Target, an Arf-GAP domain-containing protein from Euteleostomi: MATDQENNKQRMIKLLERPGNGSCVDCGAADPEWASYTLGVFVCQSCSGLHRNISQISKVKSVLLDPWSDAEVEFMASNGNNAAKAKYEQKVPVFYYRPTHTDCQLLREQWIRARYERKEFPFSLSLSSHPSVLLNAPAFHTQRIMDFLRMNS

Starting minibinder: EEEDEEDDDDDDEENMEVLRAYAEKMMQNTREYEEENGKPVSAEDRYRALLSLEGFARDLMEMRRRRRRRR

Predicted starting complex, target first:
Amino acid sequence: MATDQENNKQRMIKLLERPGNGSCVDCGAADPEWASYTLGVFVCQSCSGLHRNISQISKVKSVLLDPWSDAEVEFMASNGNNAAKAKYEQKVPVFYYRPTHTDCQLLREQWIRARYERKEFPFSLSLSSHPSVLLNAPAFHTQRIMDFLRMNS
Amino acid sequence: EEEDEEDDDDDDEENMEVLRAYAEKMMQNTREYEEENGKPVSAEDRYRALLSLEGFARDLMEMRRRRRRRR
């Protein structure tokens, strides 16, 4: 019989075969071999490094090389990439540029932070409560960003 | 040797360029969406995109502070 660790490794490998888990949840790279066992997602090696920049929220380890406890396997089985997309991407604008594996680390890192740390997309907004004046005055938001960049350069 | 401090300043300028390119890409995607769909993007979507740009800029500030703290 396989050991508990070997059995749990095989269970994790089977989870990678589920729909959605064959691509990095963050950048779409094929065949991710890393996982966040706190967010319940499968990621590529490069994005796993970016998750370490938010280690208070996301803890990552290798699917194949690190040990997996029964509780960790059960958590991953109850989550996965499709569940995470449903949880963290409810309100992503359709024209929003979503980074891919060919984009630089900084752009992919901001995408990771936006979803999991800043939680910009799962919150609910009422369209009737949003003042169109703010959205009809993009110079206000644009100027604020430009002022921010100049003051910090 | 001031190379480390100049490297930090060069990184900040590169980060600013990434932020600008990101904003320009979203503006281009907006134009393409409106051309393909024959209607403007929603006010909520524009607001969310602007909030994301501000969040990105704030993250760049936080990354700069962390590099300077020796932690």

The binder meets the target with two helices and the loop between them. Central to the site is a target loop running through P93, V94, F95, Y96 and Y97, rich in exposed aromatic rings. Beside it, a target helix presents L106, L107 and Q110, followed by a charged stretch with R113, E117, R118 and E120. Residues nearer the target's C-terminus, including L127, H130 and I145, complete the surface. The binder ends at position 71, so every higher number belongs to the target.

All structures and all verdicts on binding here come from computation, not measurement. Each step makes one mutation in the parent, meaning the best design up to that point.

## Step 1: L51A

As a result of L51A, the binder is predicted to gain affinity, and this variant becomes the parent. Position 51, in the second helix, only grazes the target's E120, whether it holds leucine or alanine. The binder settles into a different position, and R48 gives up its hydrogen bond to the backbone of F123. These contacts do not explain the gain, though shedding an underused bulky side chain may let the helix sit more comfortably.

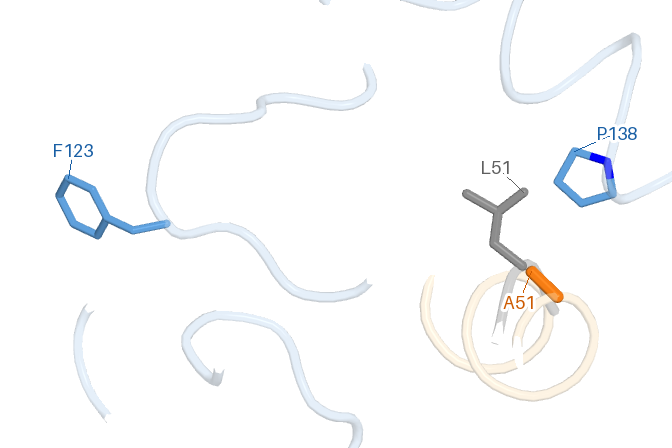
L51A near target F123 and P138, with the old side chain in gray, the new one in orange and target residues in blue. Only one of the repeated predictions is pictured each time, with dashes for its possible hydrogen bonds; the description keeps to bonds found in a majority of the models.

## Step 2: M16K

When M16K is applied, modelled binding weakens sharply, and the parent stands. M16, in the first helix, brushes the target's F148, whereas lysine brushes N152 instead. Elsewhere, N15 leaves L106 and Y22 loses its hydrogen bond to the backbone of Y97. A charge near this hydrophobic surface may unsettle the helix, although such slight direct contact hardly accounts for so large a loss.

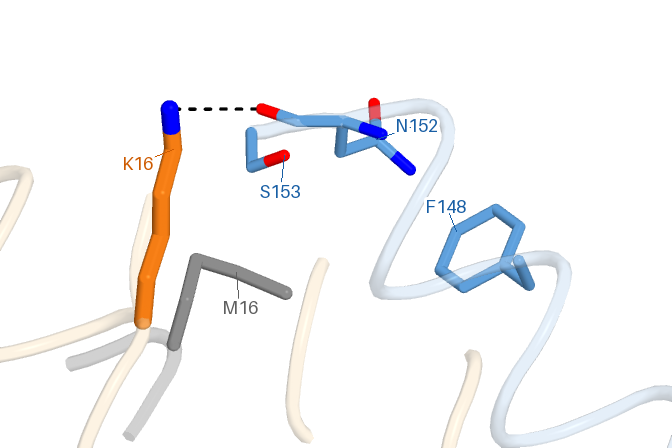
M16K with target F148, N152 and S153.

## Step 3: V41W

Under V41W, predicted affinity goes down steeply, and the mutation is dropped. V41 lies in the binder's connecting loop and rests against the target's F95. With tryptophan there, the complex cannot be modelled reliably, so no new contacts can be described. A plausible reading is that the space beside F95 fits a compact hydrophobic group but not a double ring.

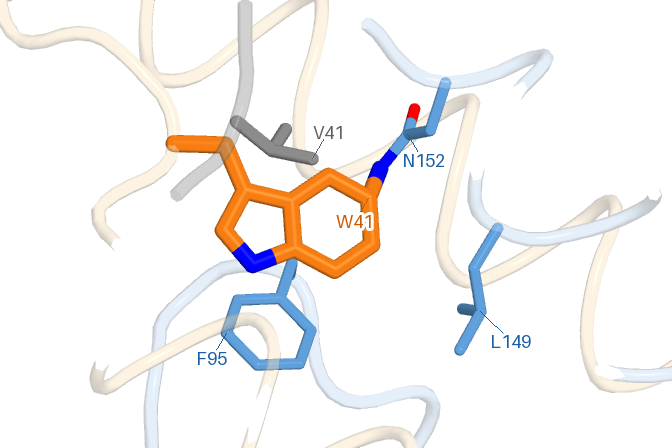
V41W with target F95, L149 and N152.

## Step 4: N29H

The N29H variant is computed to bind more weakly than the parent and is set aside. N29, in the first helix, lies against the target's F95 and hydrogen bonds to its backbone. Histidine preserves both interactions and also reaches Y97, so the contacts alone do not explain the decline. The more rigid ring may make the same hydrogen bond with poorer geometry.

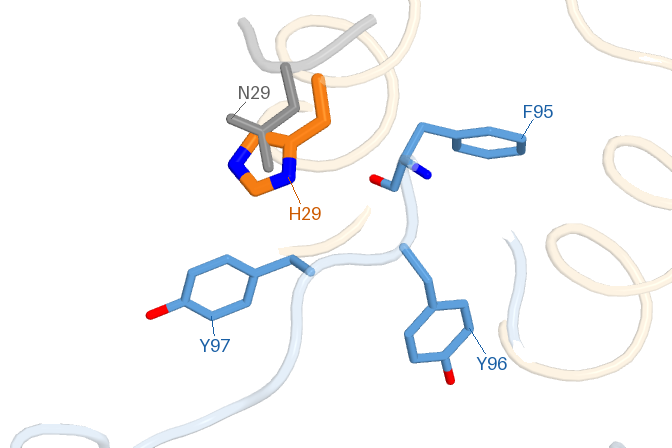
N29H with target F95, Y96 and Y97.

## Step 5: D45Y

The predicted consequence of D45Y is greatly weakened binding, so aspartate stays. D45, early in the second helix, fits against the target's P93 and F95. The tyrosine variant yields no trustworthy arrangement of the two proteins. An aromatic side chain might seem a natural partner for proline and phenylalanine, but it probably needs more room than this spot offers.

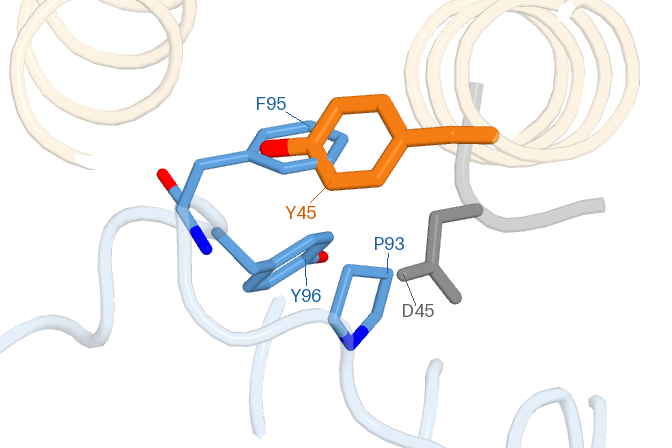
D45Y with target P93, F95 and Y96, the variant overlaid on the earlier design's pose.

## Step 6: T30A

As a result of T30A, computed affinity rises, and the mutation joins L51A in the parent. Threonine at this first-helix position only skims the target's F95, while alanine sits properly against it. M26 now meets F95 too, and D45 gains a hydrogen bond to the backbone of V94. Threonine is polar, branched close to the backbone and a modest helix former, so removing it may let the helix close onto the target loop.

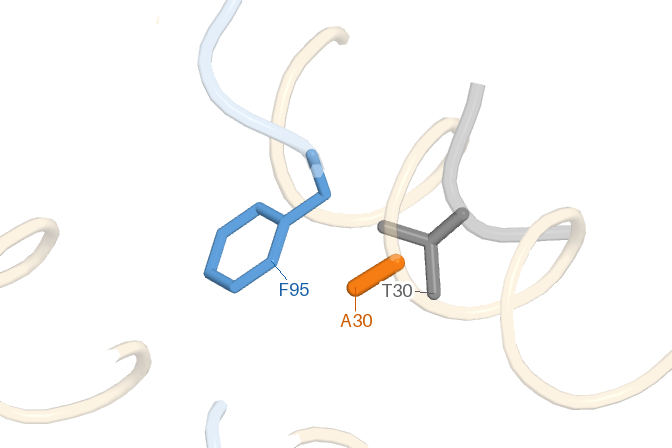
T30A with target F95.

## Step 7: A49W

When A49W is applied, binding should weaken, and the parent is kept. A49, in the second helix, is another neighbor of the target's F95. Tryptophan retains that contact and adds T142. Around it, R20 hydrogen bonds to S153, M26 reaches Y97 and L50 meets H141. However, M26 comes off F95, and Y22 loses both its packing and its hydrogen bond with Q110. The large ring seems to trade a close central fit for contacts at the edge.

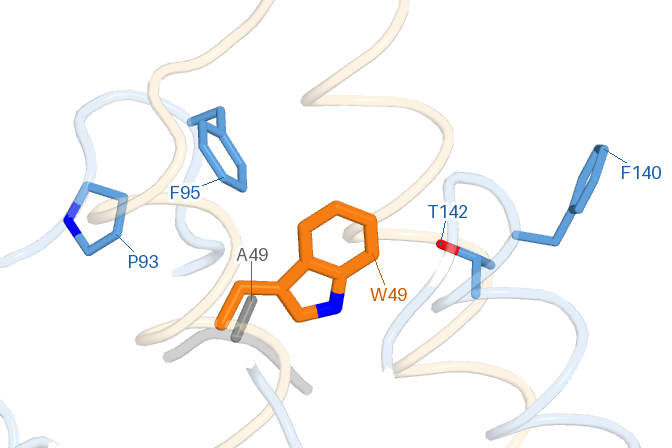
A49W with target P93, F95, F140 and T142.

## Step 8: V18A

Under V18A, modelled affinity falls a long way, so valine remains. In the parent, V18 of the first helix nestles against the target's L106 and L107. Alanine manages only a faint touch on L106, and the distant hydrogen bond from D45 to the V94 backbone also disappears. Valine's methyl groups probably fill a hydrophobic space by the two leucines that helps hold the whole binder in place.

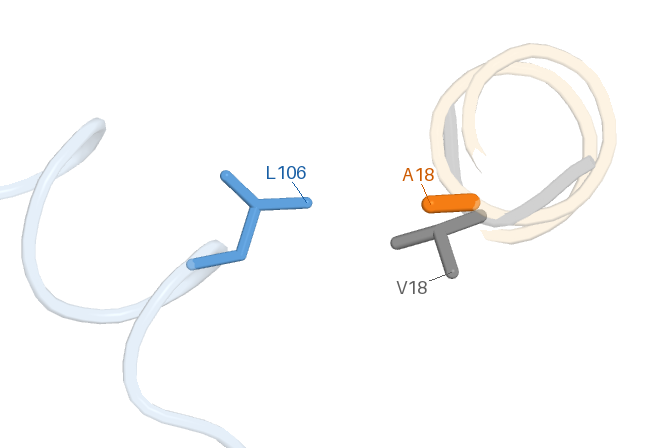
V18A with target L106, the old binder overlaid on the new pose.

## Step 9: A30W

The A30W variant is predicted to bind on par with the parent, which keeps its alanine. Tryptophan lies against the target's F95 just as alanine does, and M26 picks up Y97. Position 30 evidently has room for a large side chain. The earlier gain from T30A therefore more likely reflects the removal of threonine's branching or hydroxyl than a need for small size.

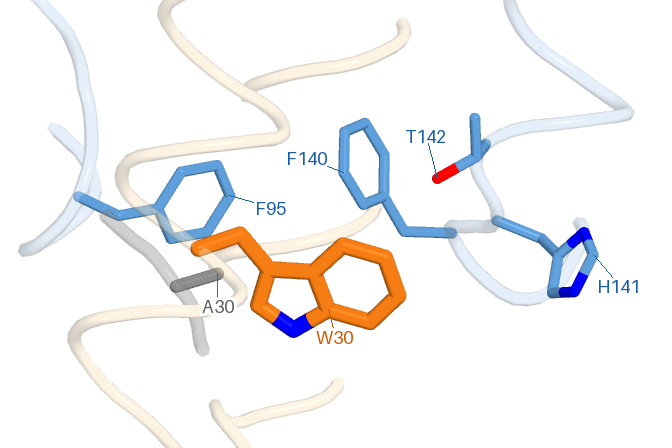
A30W with target F95, F140, H141 and T142.

## Step 10: Y22F

The computed consequence of Y22F is strengthened binding, and it is carried forward with L51A and T30A. Y22, in the first helix, sits among the target's Y96, Y97, L107 and Q110, hydrogen bonding to Q110 and the backbone of Y97. Phenylalanine keeps all those neighbors and forgoes the hydrogen bonds.

The binder also repositions: R20 meets H141, M26 meets Y97 and M27 meets F148, while F56 leaves L107. A buried hydroxyl must repay the cost of leaving water, and this one may not have done so. It may also have held the helix in a less favorable position.

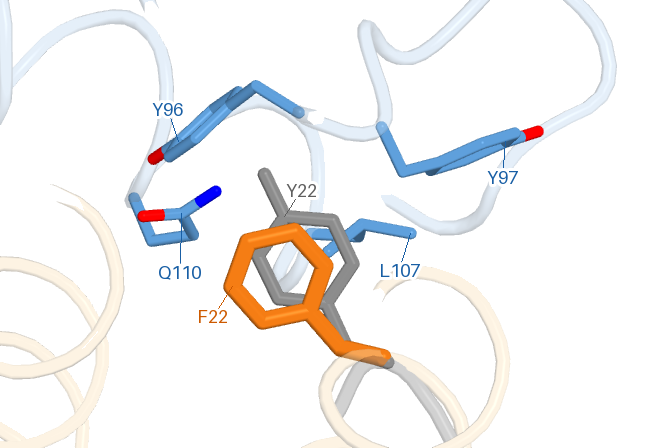
Y22F with target Y96, Y97, L107 and Q110, the old binder overlaid on the new pose.

## Step 11: M26N

As a result of M26N, predicted affinity is neither gained nor lost, and the parent is unchanged. M26, one helical turn from F22, spans the target's F95, Y96 and Y97. Asparagine keeps the F95 contact and hydrogen bonds to the backbone of Y97. The contacts of R20 with H141, A30 with F148 and D45 with F95 lapse. The new polar interaction may roughly offset the lost packing.

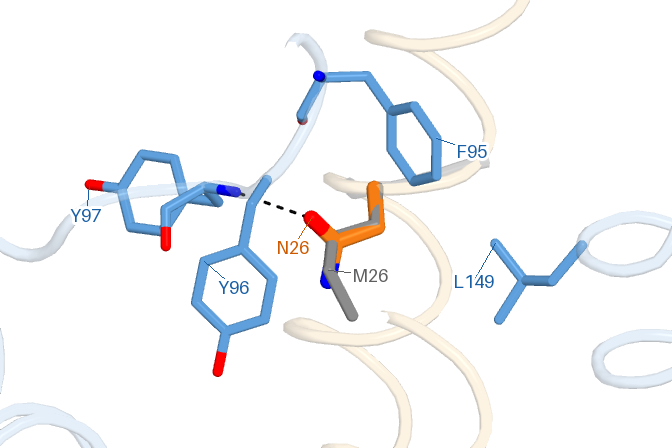
M26N with target F95, Y96, Y97 and L149.

## Step 12: F22G

When F22G is applied, binding is expected to weaken severely, and phenylalanine is retained. Glycine abandons the pocket formed by the target's Y96, Y97, L107 and Q110, leaving only a trace of contact with L107. The binder moves, bringing V18 onto L107 but separating R20 from H141, A23 from I145 and A30 from F148. Read alongside Y22F, this suggests that the ring is what matters at position 22, though glycine may also destabilize the helix.

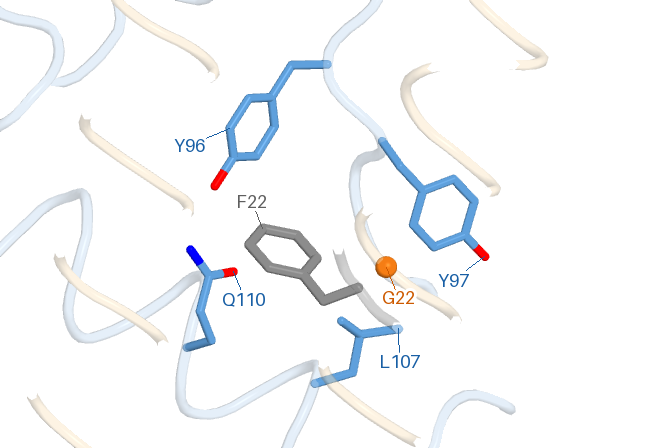
F22G with target Y96, Y97, L107 and Q110.

## Step 13: D9R

Under D9R, computed affinity holds steady, and the mutation is not adopted. Position 9 lies in the binder's acidic N-terminal stretch, where neither aspartate nor arginine makes lasting contact with the target. Reversing a charge away from the interface appears to matter little. R20 loses H141 even here, which suggests that this contact is fragile and a poor guide to outcomes.

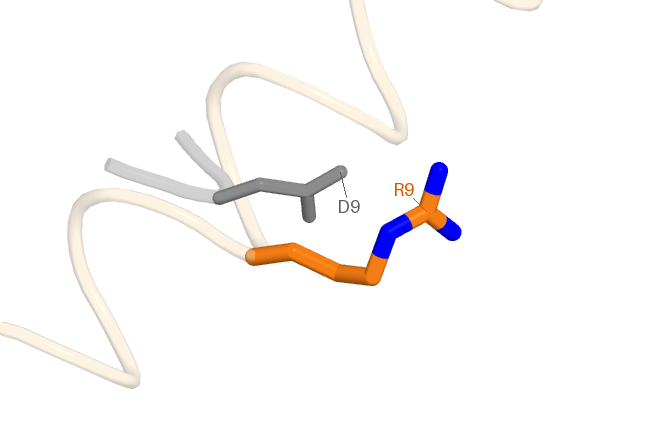
D9R, with no target residue close enough to be drawn.

## Step 14: A49R

The A49R variant is modelled as binding far more weakly than the parent and is discarded. Arginine still touches the target's F95, but the binder is displaced. L19 gains L149 and Y47 gains L125 and L134, while R20, A23 and M26 lose H141, I145 and Y97, respectively. Since tryptophan also fared poorly here, position 49 probably needs to be small. A charge against the F95 ring may add to the cost.

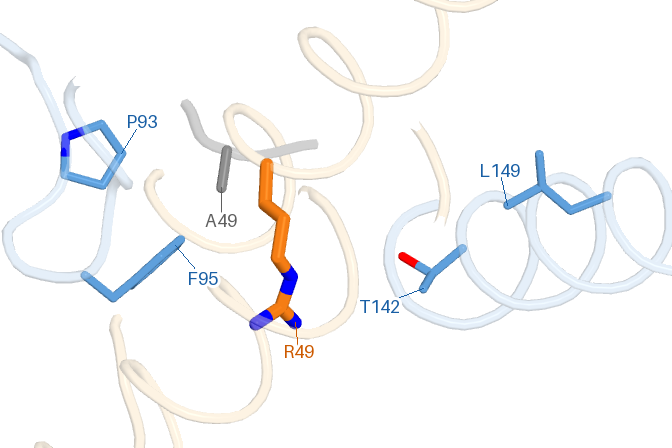
A49R with target P93, F95, T142 and L149.

## Step 15: F56S

The predicted consequence of F56S is weakened binding, so the parent stands. F56, in the second helix, covers the target's L106 and Q110, and serine reaches only Q110. M63 also comes away from L106, E54 from V133 and R20 from H141, although V18 gains L107. A small polar side chain probably leaves L106 poorly covered, echoing V18A on the other helix.

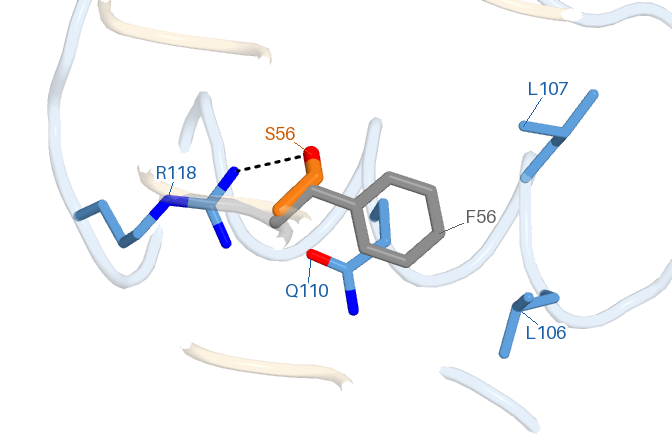
F56S with target L106, L107, Q110 and R118.

## Step 16: M26W

As a result of M26W, some affinity is predicted to be lost, and methionine stays. Tryptophan touches the same target residues, F95, Y96 and Y97. Elsewhere, F56 gains L107 and A57 gains V133, but V18 loses C104 and R48 comes near the target's K91, pairing two positive charges. Given that asparagine was tolerated, the likely difficulty is a bulky, rigid ring that nudges the rest of the interface.

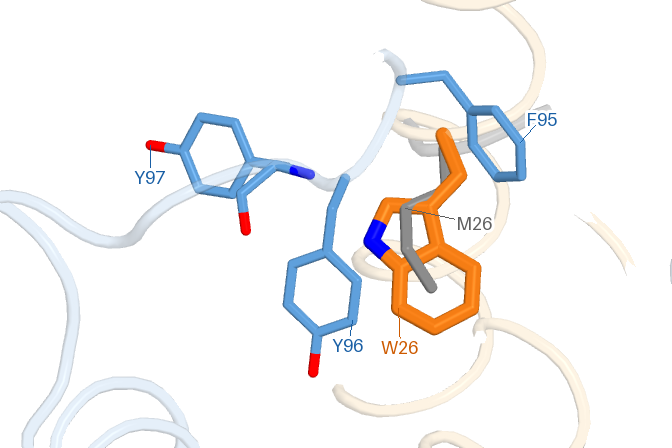
M26W with target F95, Y96 and Y97.

## Step 17: M63Q

When M63Q is applied, modelled binding persists essentially unchanged, and the parent is retained. M63, late in the second helix, rests on the target's L106, which glutamine only brushes. The fragile contact between R20 and H141 drops out again. Position 63 seems to lie on the rim of the L106 patch, where a polar side chain of similar length costs little.

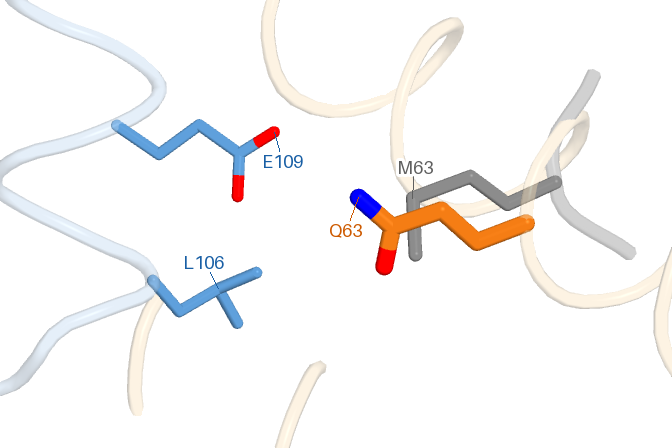
M63Q with target L106 and E109.

## Step 18: N15M

Under N15M, predicted affinity stays about level, and the mutation is not kept. N15, in the first helix, lies against the target's L106, and methionine makes looser contact despite being more hydrophobic. F56 gains L107, while L50 loses M146 and E54 loses V133. This looks like another rim position, where extra hydrophobicity brings nothing if the side chain does not settle onto the patch.

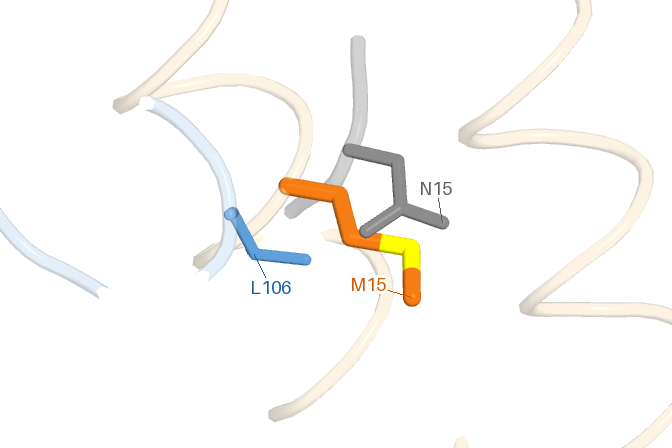
N15M with target L106.

## Step 19: A51P

The A51P variant is computed to bind more weakly than the parent, so alanine remains. A51 lightly touches the target's E120 and L127, and proline keeps only the touch on E120. The binder reorients, with V41 gaining V94, L53 gaining I145 and F56 gaining L107, while N15 loses L106, R20 loses H141 and A23 loses I145. Proline cannot donate a backbone hydrogen bond and probably distorts the second helix. Position 51 thus seems to act through how the helix sits more than through its own contacts.

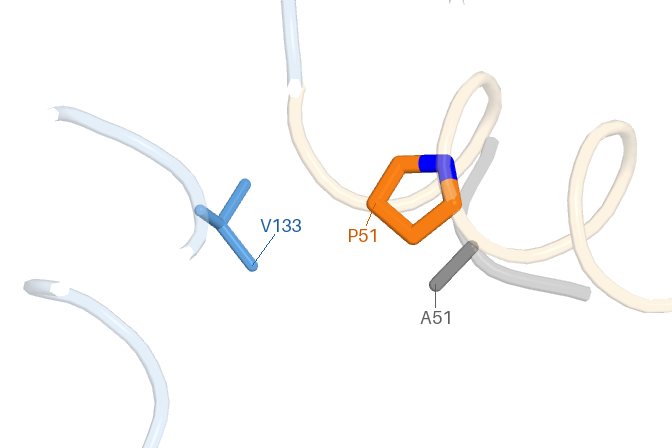
A51P with target V133, the old binder overlaid on the new pose.

## The resulting design

The best design combines L51A, T30A and Y22F. It is predicted to bind far better than the starting design, and its interface is modelled with confidence.

Final sequence: EEEDEEDDDDDDEENMEVLRAFAEKMMQNAREYEEENGKPVSAEDRYRALASLEGFARDLMEMRRRRRRRR

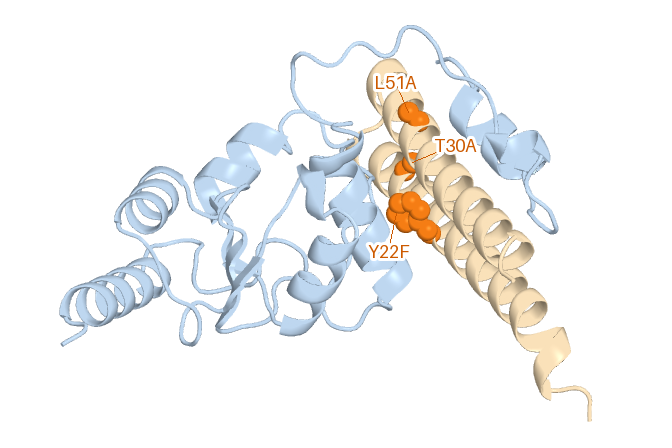
The whole final complex, with the target in pale blue, the binder in pale orange and the side chains that differ from the start as orange spheres.

## What the target wants

The predictions favor hydrophobic side chains over the target's L106 and L107 and in the adjoining pocket by Y96, Y97 and Q110. Binder position 22 needs a ring, with phenylalanine preferred to tyrosine. Valine at 18 and phenylalanine at 56 support it, and shrinking any of these three is predicted to cost affinity. Rim positions 15 and 63 are more forgiving, as is the remote position 9.

Around the target's F95, the predictions favor compact side chains: V41, D45, A49 and the backbone-bonding N29. Every enlargement tried at these positions fared worse, even those that added contacts. Position 26 accepts methionine or asparagine more readily than tryptophan, while position 30 does better with alanine than threonine and also tolerates tryptophan. Alanine is the preferred residue of those tried at 51.

The final model also has S52 hydrogen bonding to Y96 and E120, salt bridges from D59 to R118 and from E24 to R144, and binder residues A23, M27 and L50 along the target helix bearing I145, M146, F148 and L149. None of these binder positions was mutated, so their individual worth is untested.

The designs that the predictions favor keep the ring at 22 and the cover over L106, and avoid bulk at 41, 45 and 49, lysine at 16 and proline at 51.